# Fitting a nanobody to the helices and proline loop of an HxlR-type protein

How can a binder cover exposed nonpolar side chains while also satisfying the charges around them? That is the problem posed by this site on a bacterial HTH hxlR-type domain-containing protein, where helices and strands bearing both kinds of residue meet a proline-rich loop. All structures and outcomes here are computed, and experiments might show something different.

Target sequence: MTPTERDYRQQEAFHRLTDVLRCKWTVAVLDALGQGINRPGQILRALPGLTTKVLYERVHKLERYGLVVRRAYPELPPRVEYELTERGQQLIELIRQMRAFAQAWVDEVAEDASFTEK

Starting nanobody (VHH): EVQLAESGGGLVEPGGSLRLSCAASGRTIDDFNLGWGRQAPGKQRELVATIWPDDRAVYVDSVKGRFTISRDNAKNTVYLQMNSLKPEDTAVYYCNAWGVLGDSPDDISWGQGTQVTVSS

Structure prediction before any mutation:
């Protein structure tokens, strides 16, 4: 892989990451999966306001990006579970770190805003 | 509460086709998991096909490639297209529904059933 091809692929991967992060329900669904809440009904109960339509749109996106796999079991009633892939687990940890960074940034801005002199 | 009514069963020759319909009432089916089960005399009821709200489906191996489940939310109806029918497909076919929040056998609503008989 040439350096230019590597740069393009890295930019594409980062754009997929930001596409996931810009949607509140996509991140919320990822968080639920990280806590072991992995059936559609369980996720809907854990996330008031999330509709069935939006849930399935979000898990389809996560599947396309290789962050989640869907497992359907031919039982009666049939059971569906979603699992984080290794990449999905890494993304949840990255999101946790990003939240810690954002909190420290907010605290720094609030502290600076309380000063009138340097 | 959802109520389910099957229709379209009957007598058909081997290799023939039938289309089963299941009309739902009381609730809209948009958010339900829907399916078909069947029960031959003296046997336990078995899964045939399931369709989820995202229109993805699963089938028992014995009907894969021959049966197709579909849904029409505007008509509040689920269908089972049965092609290349075999005598082994003879059973009472039951429509079922369970809300996406349900996760136990007790959460399943069943219809009354429609008889399908495949014989020469």
């Amino acid at each position: 892989m040439t350096p230019t091809e590597r740069d393009y692929r890295q930019q594409e991967a980062f754009h997929r990451l930001t596409d996931v992060l810009r949607c509140k329900w996509t991140v919320a669904v990822l968080d639920a999966l990280g806590q072991g809440i992995n059936r559609p009904g369980q996720i809907l109960r854990a996330l008031p306001g999330l509709t069935t339509k939006v849930l399935y749109e979000r898990v389809h996106k996560l599947e396309r990006y290789g962050l989640v796999v869907r497992r359907a079991y031919p039982e009666l009633p049939p059971r569906v579970e979603y699992e984080l892939t290794e990449r999905g687990q890494q993304l949840i940890e990255l999101i946790r770190q990003m939240r810690a960074f954002a909190q420290a940034w907010v605290d720094e801005v609030a502290e600076d805003a309380s000063f009138t002199e340097k | 509460e959802v109520q389910l009514a099957e229709s379209g069963g009957g007598l058909v020759e081997p290799g023939g086709s039938l289309r089963l319909s299941c009309a739902a009432s009381g609730r809209t089916i948009d958010d339900f998991n829907l399916g078909w089960g069947r029960q031959a005399p003296g046997k336990q009821r078995e899964l045939v096909a399931t369709i989820w709200p995202d229109d993805r489906a699963v089938y028992v191996d014995s009907v894969k490639g021959r049966f197709t489940i579909s849904r029409d939310n505007a008509k509040n109806t689920v269908y089972l297209q049965m092609n290349s029918l075999k005598p082994e497909d003879t059973a009472v076919y039951y429509c079922n529904a369970w809300g996406v929040l349900g996760d136990s056998p007790d959460d399943i609503s069943w219809g009354q059933g429609t008889q399908v008989t495949v014989s020469s």

Numbering runs sequentially along each chain, with no antibody scheme. Every replacement is in the binder, and each variant is compared with the working design, the best so far.

## Variant 1

The replacements are Arg56 to Glu, Trp98 to Phe and Val100 to Trp. In CDR2, Arg56 hydrogen-bonds to target His60 and pairs with Glu63. In CDR3, Trp98 covers target Pro77 and Pro78, while Val100 meets Pro40 and Leu44. Which binds more strongly, the variant or the working design?

Prediction: The working design, by far. The variant finds no reliable pose. Glu56 may repel target Glu63, and Trp100 may be too bulky.

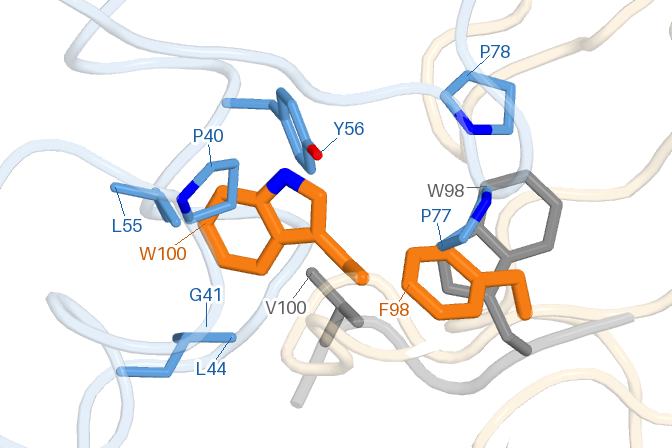
Val100 to Trp and Trp98 to Phe, overlaid on the earlier pose near target Pro40, Leu44, Pro77 and Pro78, with old side chains gray, new ones orange and the target blue. Throughout, dashed lines are the polar contacts of just the one model drawn; the discussion ignores those that don't recur across predictions.

## Variant 2

Asp31 to Ala alters a CDR1 residue that grazes target Thr52. Thr50 to Glu and Leu101 to Ser replace residues resting on target Pro78 and on Gly41 and Leu44, respectively. Would binding get stronger?

Prediction: No, it would weaken sharply. The complex cannot be modelled with confidence. Burying a charge beside a proline could be costly, and serine may be too short to reach target Leu44.

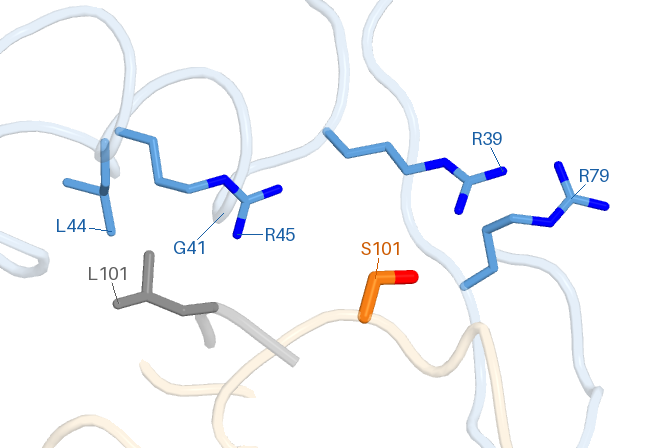
Leu101 to Ser, overlaid on the earlier pose beside target Gly41, Leu44 and Arg45.

## Variant 3

Pro105 to Ala and Ile108 to Trp both face the target's loop, where Pro105 touches Pro77 and Ile108 touches Leu76 and Pro77. True or false: binding changes very little.

Prediction: False; it deteriorates greatly. No dependable pose emerges. An indole may not fit the space isoleucine fills, though the two replacements cannot be separated here.

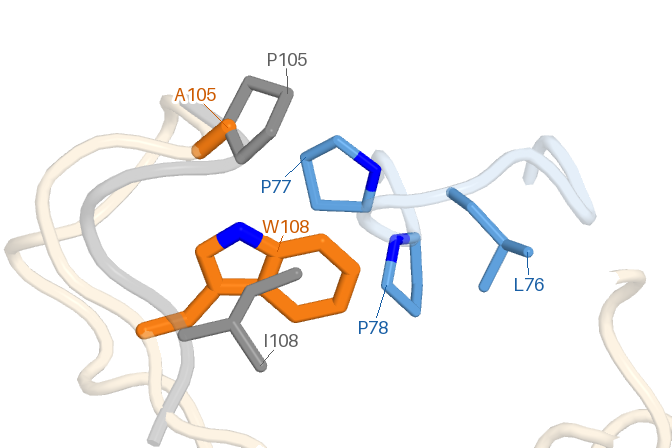
Ile108 to Trp and Pro105 to Ala beside target Leu76, Pro77 and Pro78.

## Variant 4

This variant carries Asn33 to Leu, Asp54 to Ile and Leu101 to Trp. Asn33 brushes target Tyr56, Asp54 lies against Tyr56 and hydrogen-bonds to His60, and Leu101 sits on Gly41 and Leu44. How does it rank against the working design?

Prediction: Far below. Its placement is uncertain. Isoleucine cannot keep the hydrogen bond, and tryptophan may crowd the target's helix.

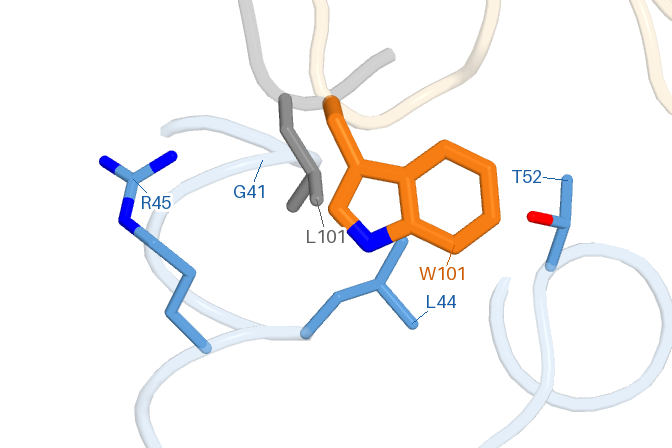
Leu101 to Trp near target Gly41, Leu44, Arg45 and Thr52.

## Variant 5

Leu101 to Asn comes with Asp103 to Phe. Besides covering target Gly41 and Leu44, Leu101 makes a backbone hydrogen bond to Arg45, which Asp103 only skims. Would the pair strengthen binding?

Prediction: No, binding would be much weaker. No convincing complex forms. Asparagine may offer too little nonpolar surface, or the phenyl ring may be poorly accommodated.

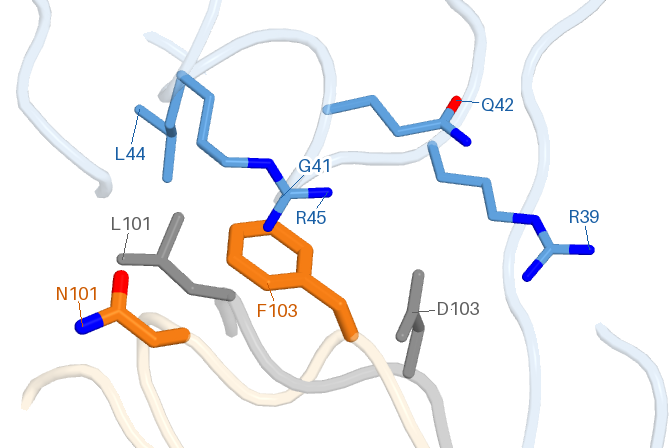
Asp103 to Phe and Leu101 to Asn, overlaid on the earlier pose near target Gly41, Leu44 and Arg45.

## Variant 6

Asp31 to Met replaces a glancing contact with target Thr52, and Leu101 to Gln replaces the side chain on Gly41 and Leu44. True or false: binding stays much the same.

Prediction: True, and the working design is kept. Met31 lies against target Thr52 and Lys53. Gln101 gives up Gly41 but retains Leu44 and the backbone bond to Arg45. Its two methylene groups probably provide reach that serine and asparagine lack.

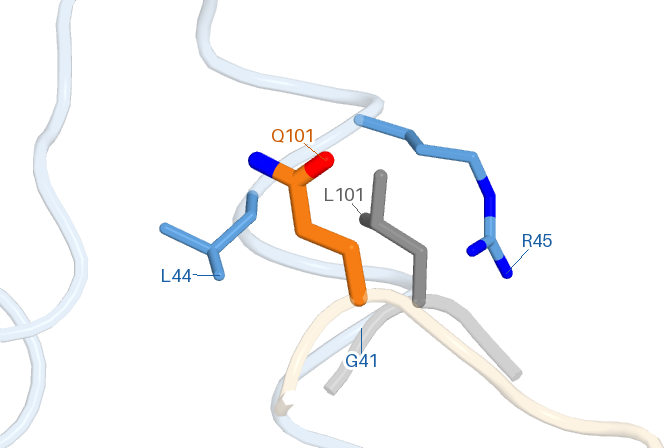
Leu101 to Gln beside target Gly41, Leu44 and Arg45.

## Variant 7

Trp52 to Asp removes a CDR2 ring that spans target Ala72, Pro78 and Val80. Pro105 to Ala alters a contact with target Pro77. Which design binds more tightly?

Prediction: The variant appears stronger and becomes the working design. Asp52 forms a salt bridge with target Arg70, while Ala105 just brushes Gly41. The pose shifts, bringing the binder's framework residues Arg45 and Leu47 onto target Leu76. The charge pair plausibly outweighs the lost ring, although neither replacement is tested alone. Ala105 also appears in variant 3, which casts suspicion on Trp108 there.

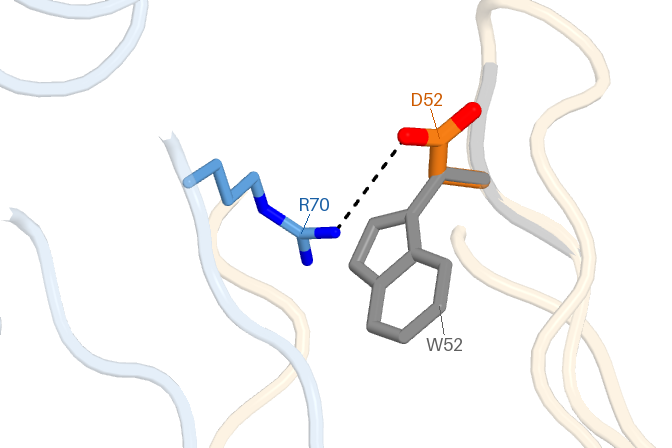
Trp52 to Asp near target Arg70, with the old binder overlaid on the new pose.

## Variant 8

The replacements are Asp54 to Asn and Leu101 to Trp. Asp54 hydrogen-bonds to target His60, and Leu101 now nestles among Pro40, Thr52, Leu55 and Tyr56. Would binding improve?

Prediction: No, it would fall steeply. The pose is unreliable, as in the earlier variant with Trp101. That ring may be too large, but both variants also lose Asp54.

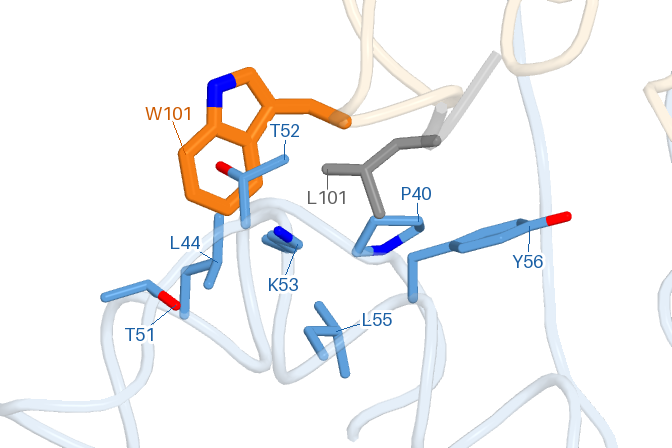
Leu101 to Trp, overlaid on the earlier pose among target Pro40, Thr52, Leu55 and Tyr56.

## Variant 9

Asn33 to Phe, Asp55 to Gly and Leu101 to Gln come together. Asn33 grazes target Arg70, Asp55 has no lasting partner, and Leu101 sits among Pro40, Thr52, Leu55 and Tyr56. True or false: binding hardly changes.

Prediction: False; it improves, and all three carry forward. The pose shifts again. Phe33 covers target Pro78 and Val80, Gln101 meets Leu44 and bonds to Arg45 through the backbone, and Gly55 stays clear. Phe33 may help by reclaiming nonpolar surface that Trp52 once covered.

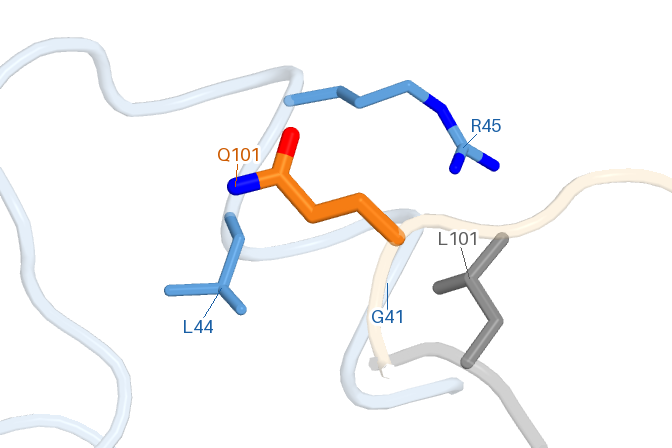
Leu101 to Gln near target Gly41, Leu44 and Arg45, with the old binder overlaid on the new pose.

## Variant 10

Arg56 to Gly removes a side chain that engages target His60, Glu63 and Arg70. Ile108 to Ala trims the one on target Leu76 and Pro77. Which is the stronger binder?

Prediction: The working design, by a wide margin. Gly56 scarcely reaches target Arg70, and Ala108 has no stable contact. Losing both the salt bridge to Glu63 and the grip on the loop probably explains the drop.

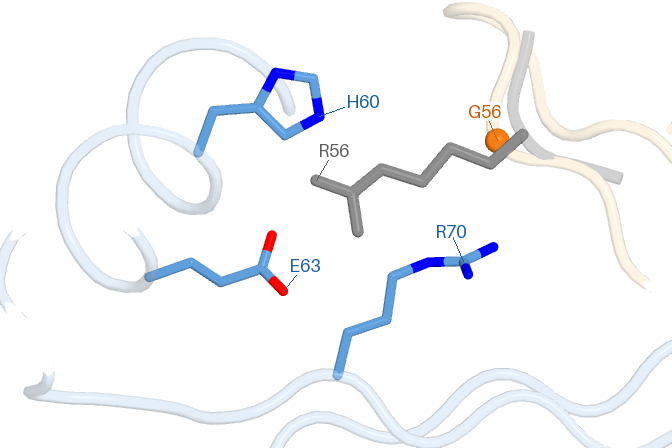
Arg56 to Gly near target His60, Glu63 and Arg70.

## Variant 11

Pro53 to Val changes a residue lying on target Thr52 and Tyr56, and Gly102 to Ser changes one at the edge of Arg45. Would binding get stronger?

Prediction: Yes, and this becomes the working design. Val53 keeps both partners, and Ser102 adds a backbone hydrogen bond to target Arg45. Binder Asp52 now touches and hydrogen-bonds to target Tyr56, although Asp31 loses its bond to Thr52. Small backbone adjustments may let these polar groups align better.

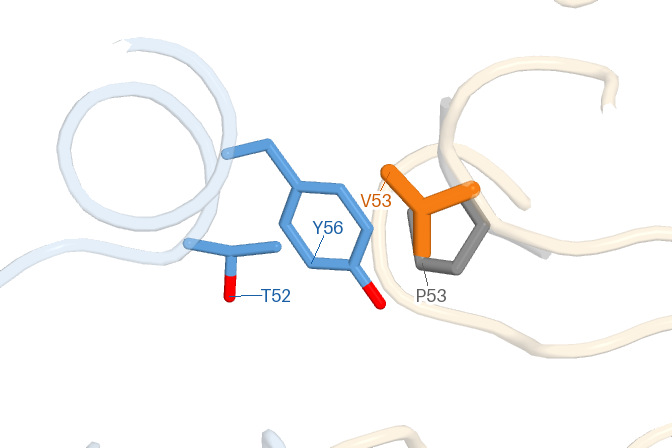
Pro53 to Val against target Thr52 and Tyr56.

## Variant 12

Asp52 to Lys reverses the charge facing target Tyr56 and Arg70. Ile108 to Phe places a ring where isoleucine meets Leu76 and Pro77. True or false: the effect on binding is small.

Prediction: False; binding deteriorates severely. No trustworthy pose remains. Lysine would likely repel target Arg70, and position 108 may again be overfilled.

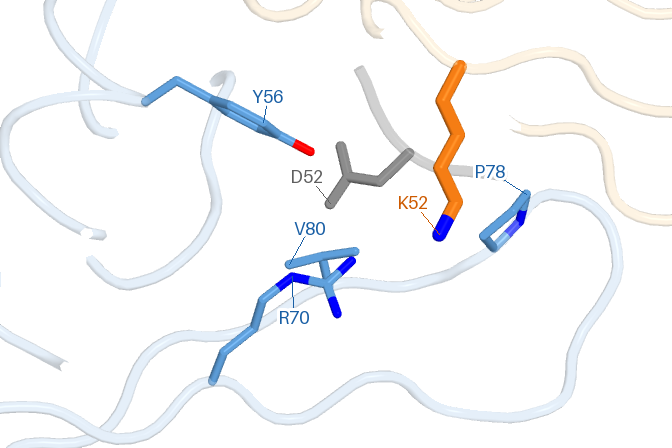
Asp52 to Lys near target Tyr56, Arg70, Pro78 and Val80.

## Variant 13

Trp98 to Leu shrinks the cover over target Pro77 and Pro78. Gln101 to Glu adds a charge where glutamine meets Leu44 and Arg45. Which design comes out ahead?

Prediction: Neither; they look equivalent, so the working design stays. Leu98 keeps only target Pro77, and Glu101 keeps the backbone bond but leaves Leu44. Binder Ser102 loses its bond to target Arg45, while Asp103 gains a salt bridge there, which may offset the losses.

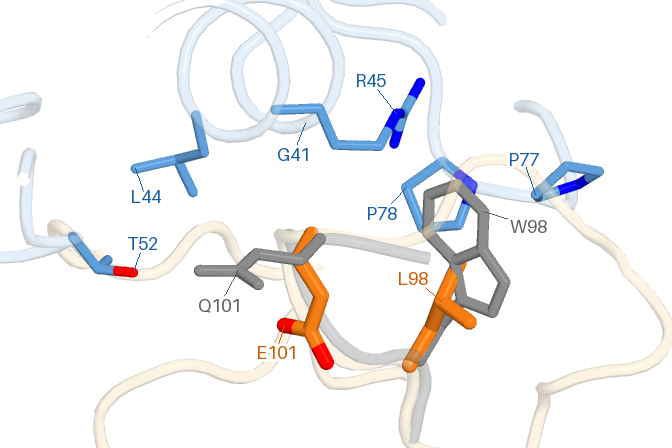
Gln101 to Glu and Trp98 to Leu near target Leu44, Arg45, Pro77 and Pro78.

## Variant 14

Phe33 to Tyr adds a hydroxyl to the ring on target Pro78 and Val80. Asp103 to Gly removes a side chain that only skirts Arg45. Would binding tighten?

Prediction: No, it would stay about the same, and neither is kept. Tyr33 covers the same residues, and Gly103 remains peripheral. The ring seems to matter more than its hydroxyl, and the acid at 103 looks dispensable.

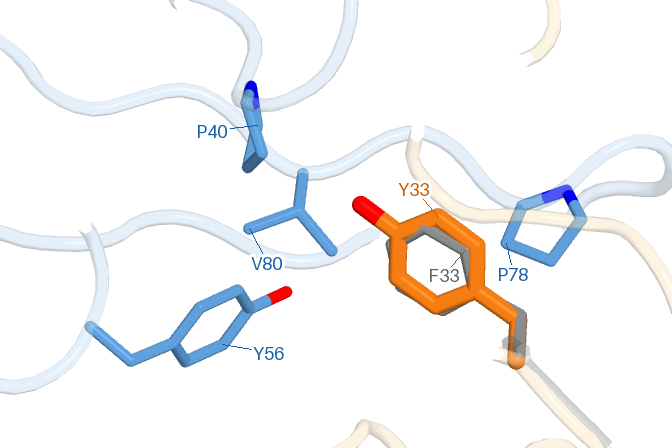
Phe33 to Tyr near target Pro40, Tyr56, Pro78 and Val80.

## Variant 15

The replacements are Phe33 to Ile, Asp52 to Asn and Ala105 to Met. Phe33 rests on target Pro78 and Val80, Asp52 bonds to Tyr56 and Arg70, and Ala105 touches Pro77. True or false: binding is nearly unchanged.

Prediction: False; it is far weaker. The binder cannot be placed reliably. Asparagine keeps aspartate's shape but cannot form the salt bridge, though the lost ring or the longer methionine could also contribute.

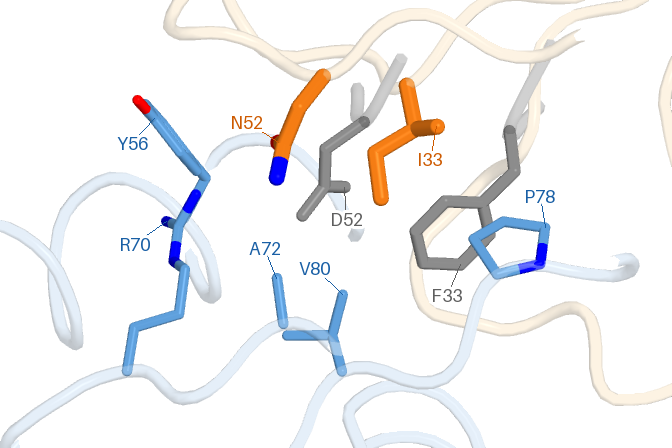
Phe33 to Ile and Asp52 to Asn near target Tyr56, Arg70, Pro78 and Val80.

## Variant 16

Phe33 to Tyr, over target Pro78 and Val80, is paired with Tyr59 to Phe, at the fringe of Pro74. How does this compare with the working design?

Prediction: They look level, and the working design stands. Both rings keep their predecessors' contacts, suggesting that a hydroxyl matters little at either position.

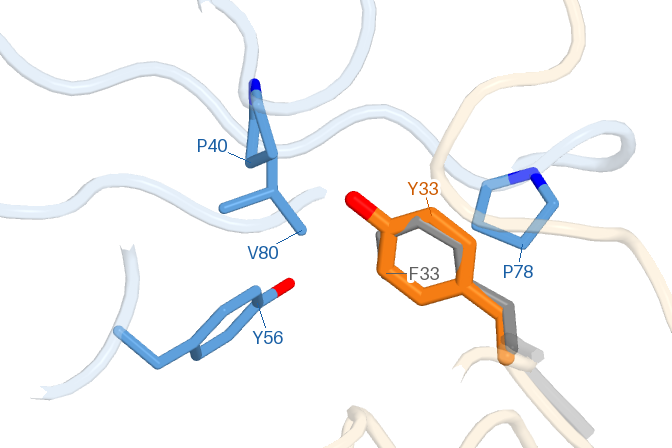
Phe33 to Tyr beside target Pro78 and Val80, with Pro40 and Tyr56 also drawn.

## Variant 17

Asp31 to His changes a contact with target Thr52, and Asp52 to Tyr replaces the partner of Tyr56 and Arg70. Would these strengthen binding?

Prediction: No, they would weaken it greatly. His31 still touches target Thr52. Tyr52 lies against target Ala72, Arg79 and Val80 and hydrogen-bonds to the backbone of Tyr73 and Arg79, while binder Asp54 takes over the pairing with Arg70. These gains apparently cannot replace Asp52's interactions and the lost bond from binder Ser102 to target Arg45.

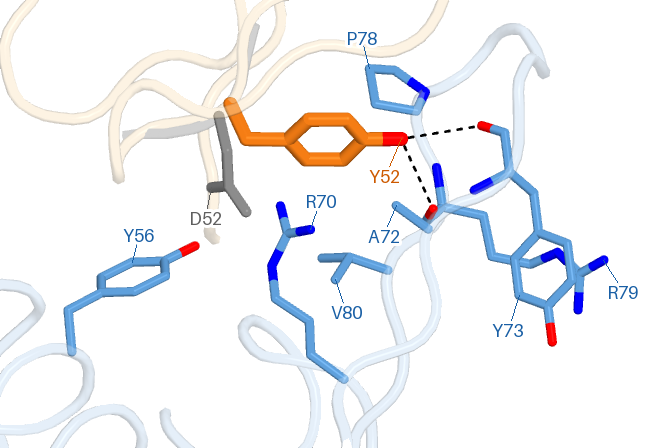
Asp52 to Tyr among target Tyr56, Arg70, Ala72, Tyr73, Arg79 and Val80.

## Variant 18

This variant combines Thr50 to Arg, Val100 to Ser and Asp103 to Tyr. Thr50 skims target Glu75 and Pro78, and Asp103 skims Arg45. Val100 lies on target Thr52 and Tyr56 and shares a backbone hydrogen bond with Gly41. True or false: binding barely moves.

Prediction: False; it drops substantially. Arg50 bonds to the backbone of target Tyr73 and Glu75, Ser100 bonds to Thr52, and Tyr103 rests on Arg45. However, Val100's contacts vanish and binder Asp52 leaves target Tyr56. The new polar bonds probably repay too little of that lost fit.

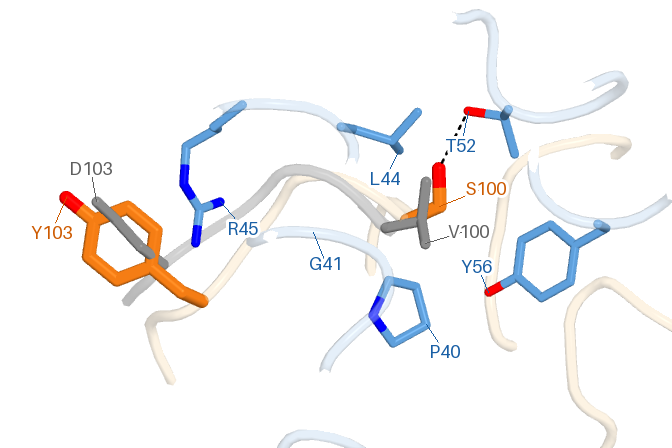
Val100 to Ser and Asp103 to Tyr near target Gly41, Arg45, Thr52 and Tyr56.

## What does this target want from a binder?

The overall best is variant 11, which has a confidently modelled interface and is predicted to bind far better than the start. It carries Asn33 to Phe, Trp52 to Asp, Pro53 to Val, Asp55 to Gly, Leu101 to Gln, Gly102 to Ser and Pro105 to Ala.

Final sequence: EVQLAESGGGLVEPGGSLRLSCAASGRTIDDFFLGWGRQAPGKQRELVATIDVDGRAVYVDSVKGRFTISRDNAKNTVYLQMNSLKPEDTAVYYCNAWGVQSDSADDISWGQGTQVTVSS

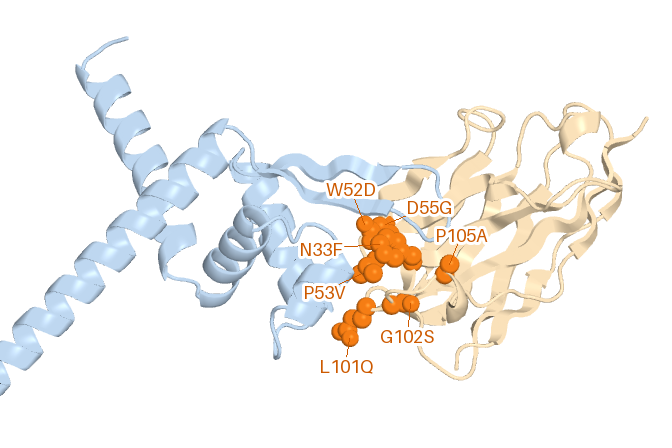
The final complex, with the target pale blue, the binder pale orange and side chains that differ from the start as orange spheres.

Because the replacements come in groups, preferences at single positions are inferences. In CDR2, the predictions favor complementary charges: Asp52 for target Arg70 and Tyr56, and Arg56 for target Glu63, with Asp54 retained between them.

The target's loop and neighboring strand appear to want fitted nonpolar cover. Phe or Tyr at 33 suits target Pro78 and Val80, while Ile108 and framework Trp110 meet Leu76. Trp98 covers Pro77 and Pro78, though leucine there is tolerated alongside Glu101.

On the target's helices, the predictions favor compact valines at 53 and 100 against Thr52 and Tyr56. They also favor a side chain of glutamine's reach at 101, with backbone hydrogen bonds from 101 and 102 to target Arg45.

They argue against removing or reversing the CDR2 charges, putting a long charged residue at 50, enlarging or shrinking 100 or 108, and placing tryptophan or a short polar residue at 101. Extra contacts alone do not bring stronger predicted binding.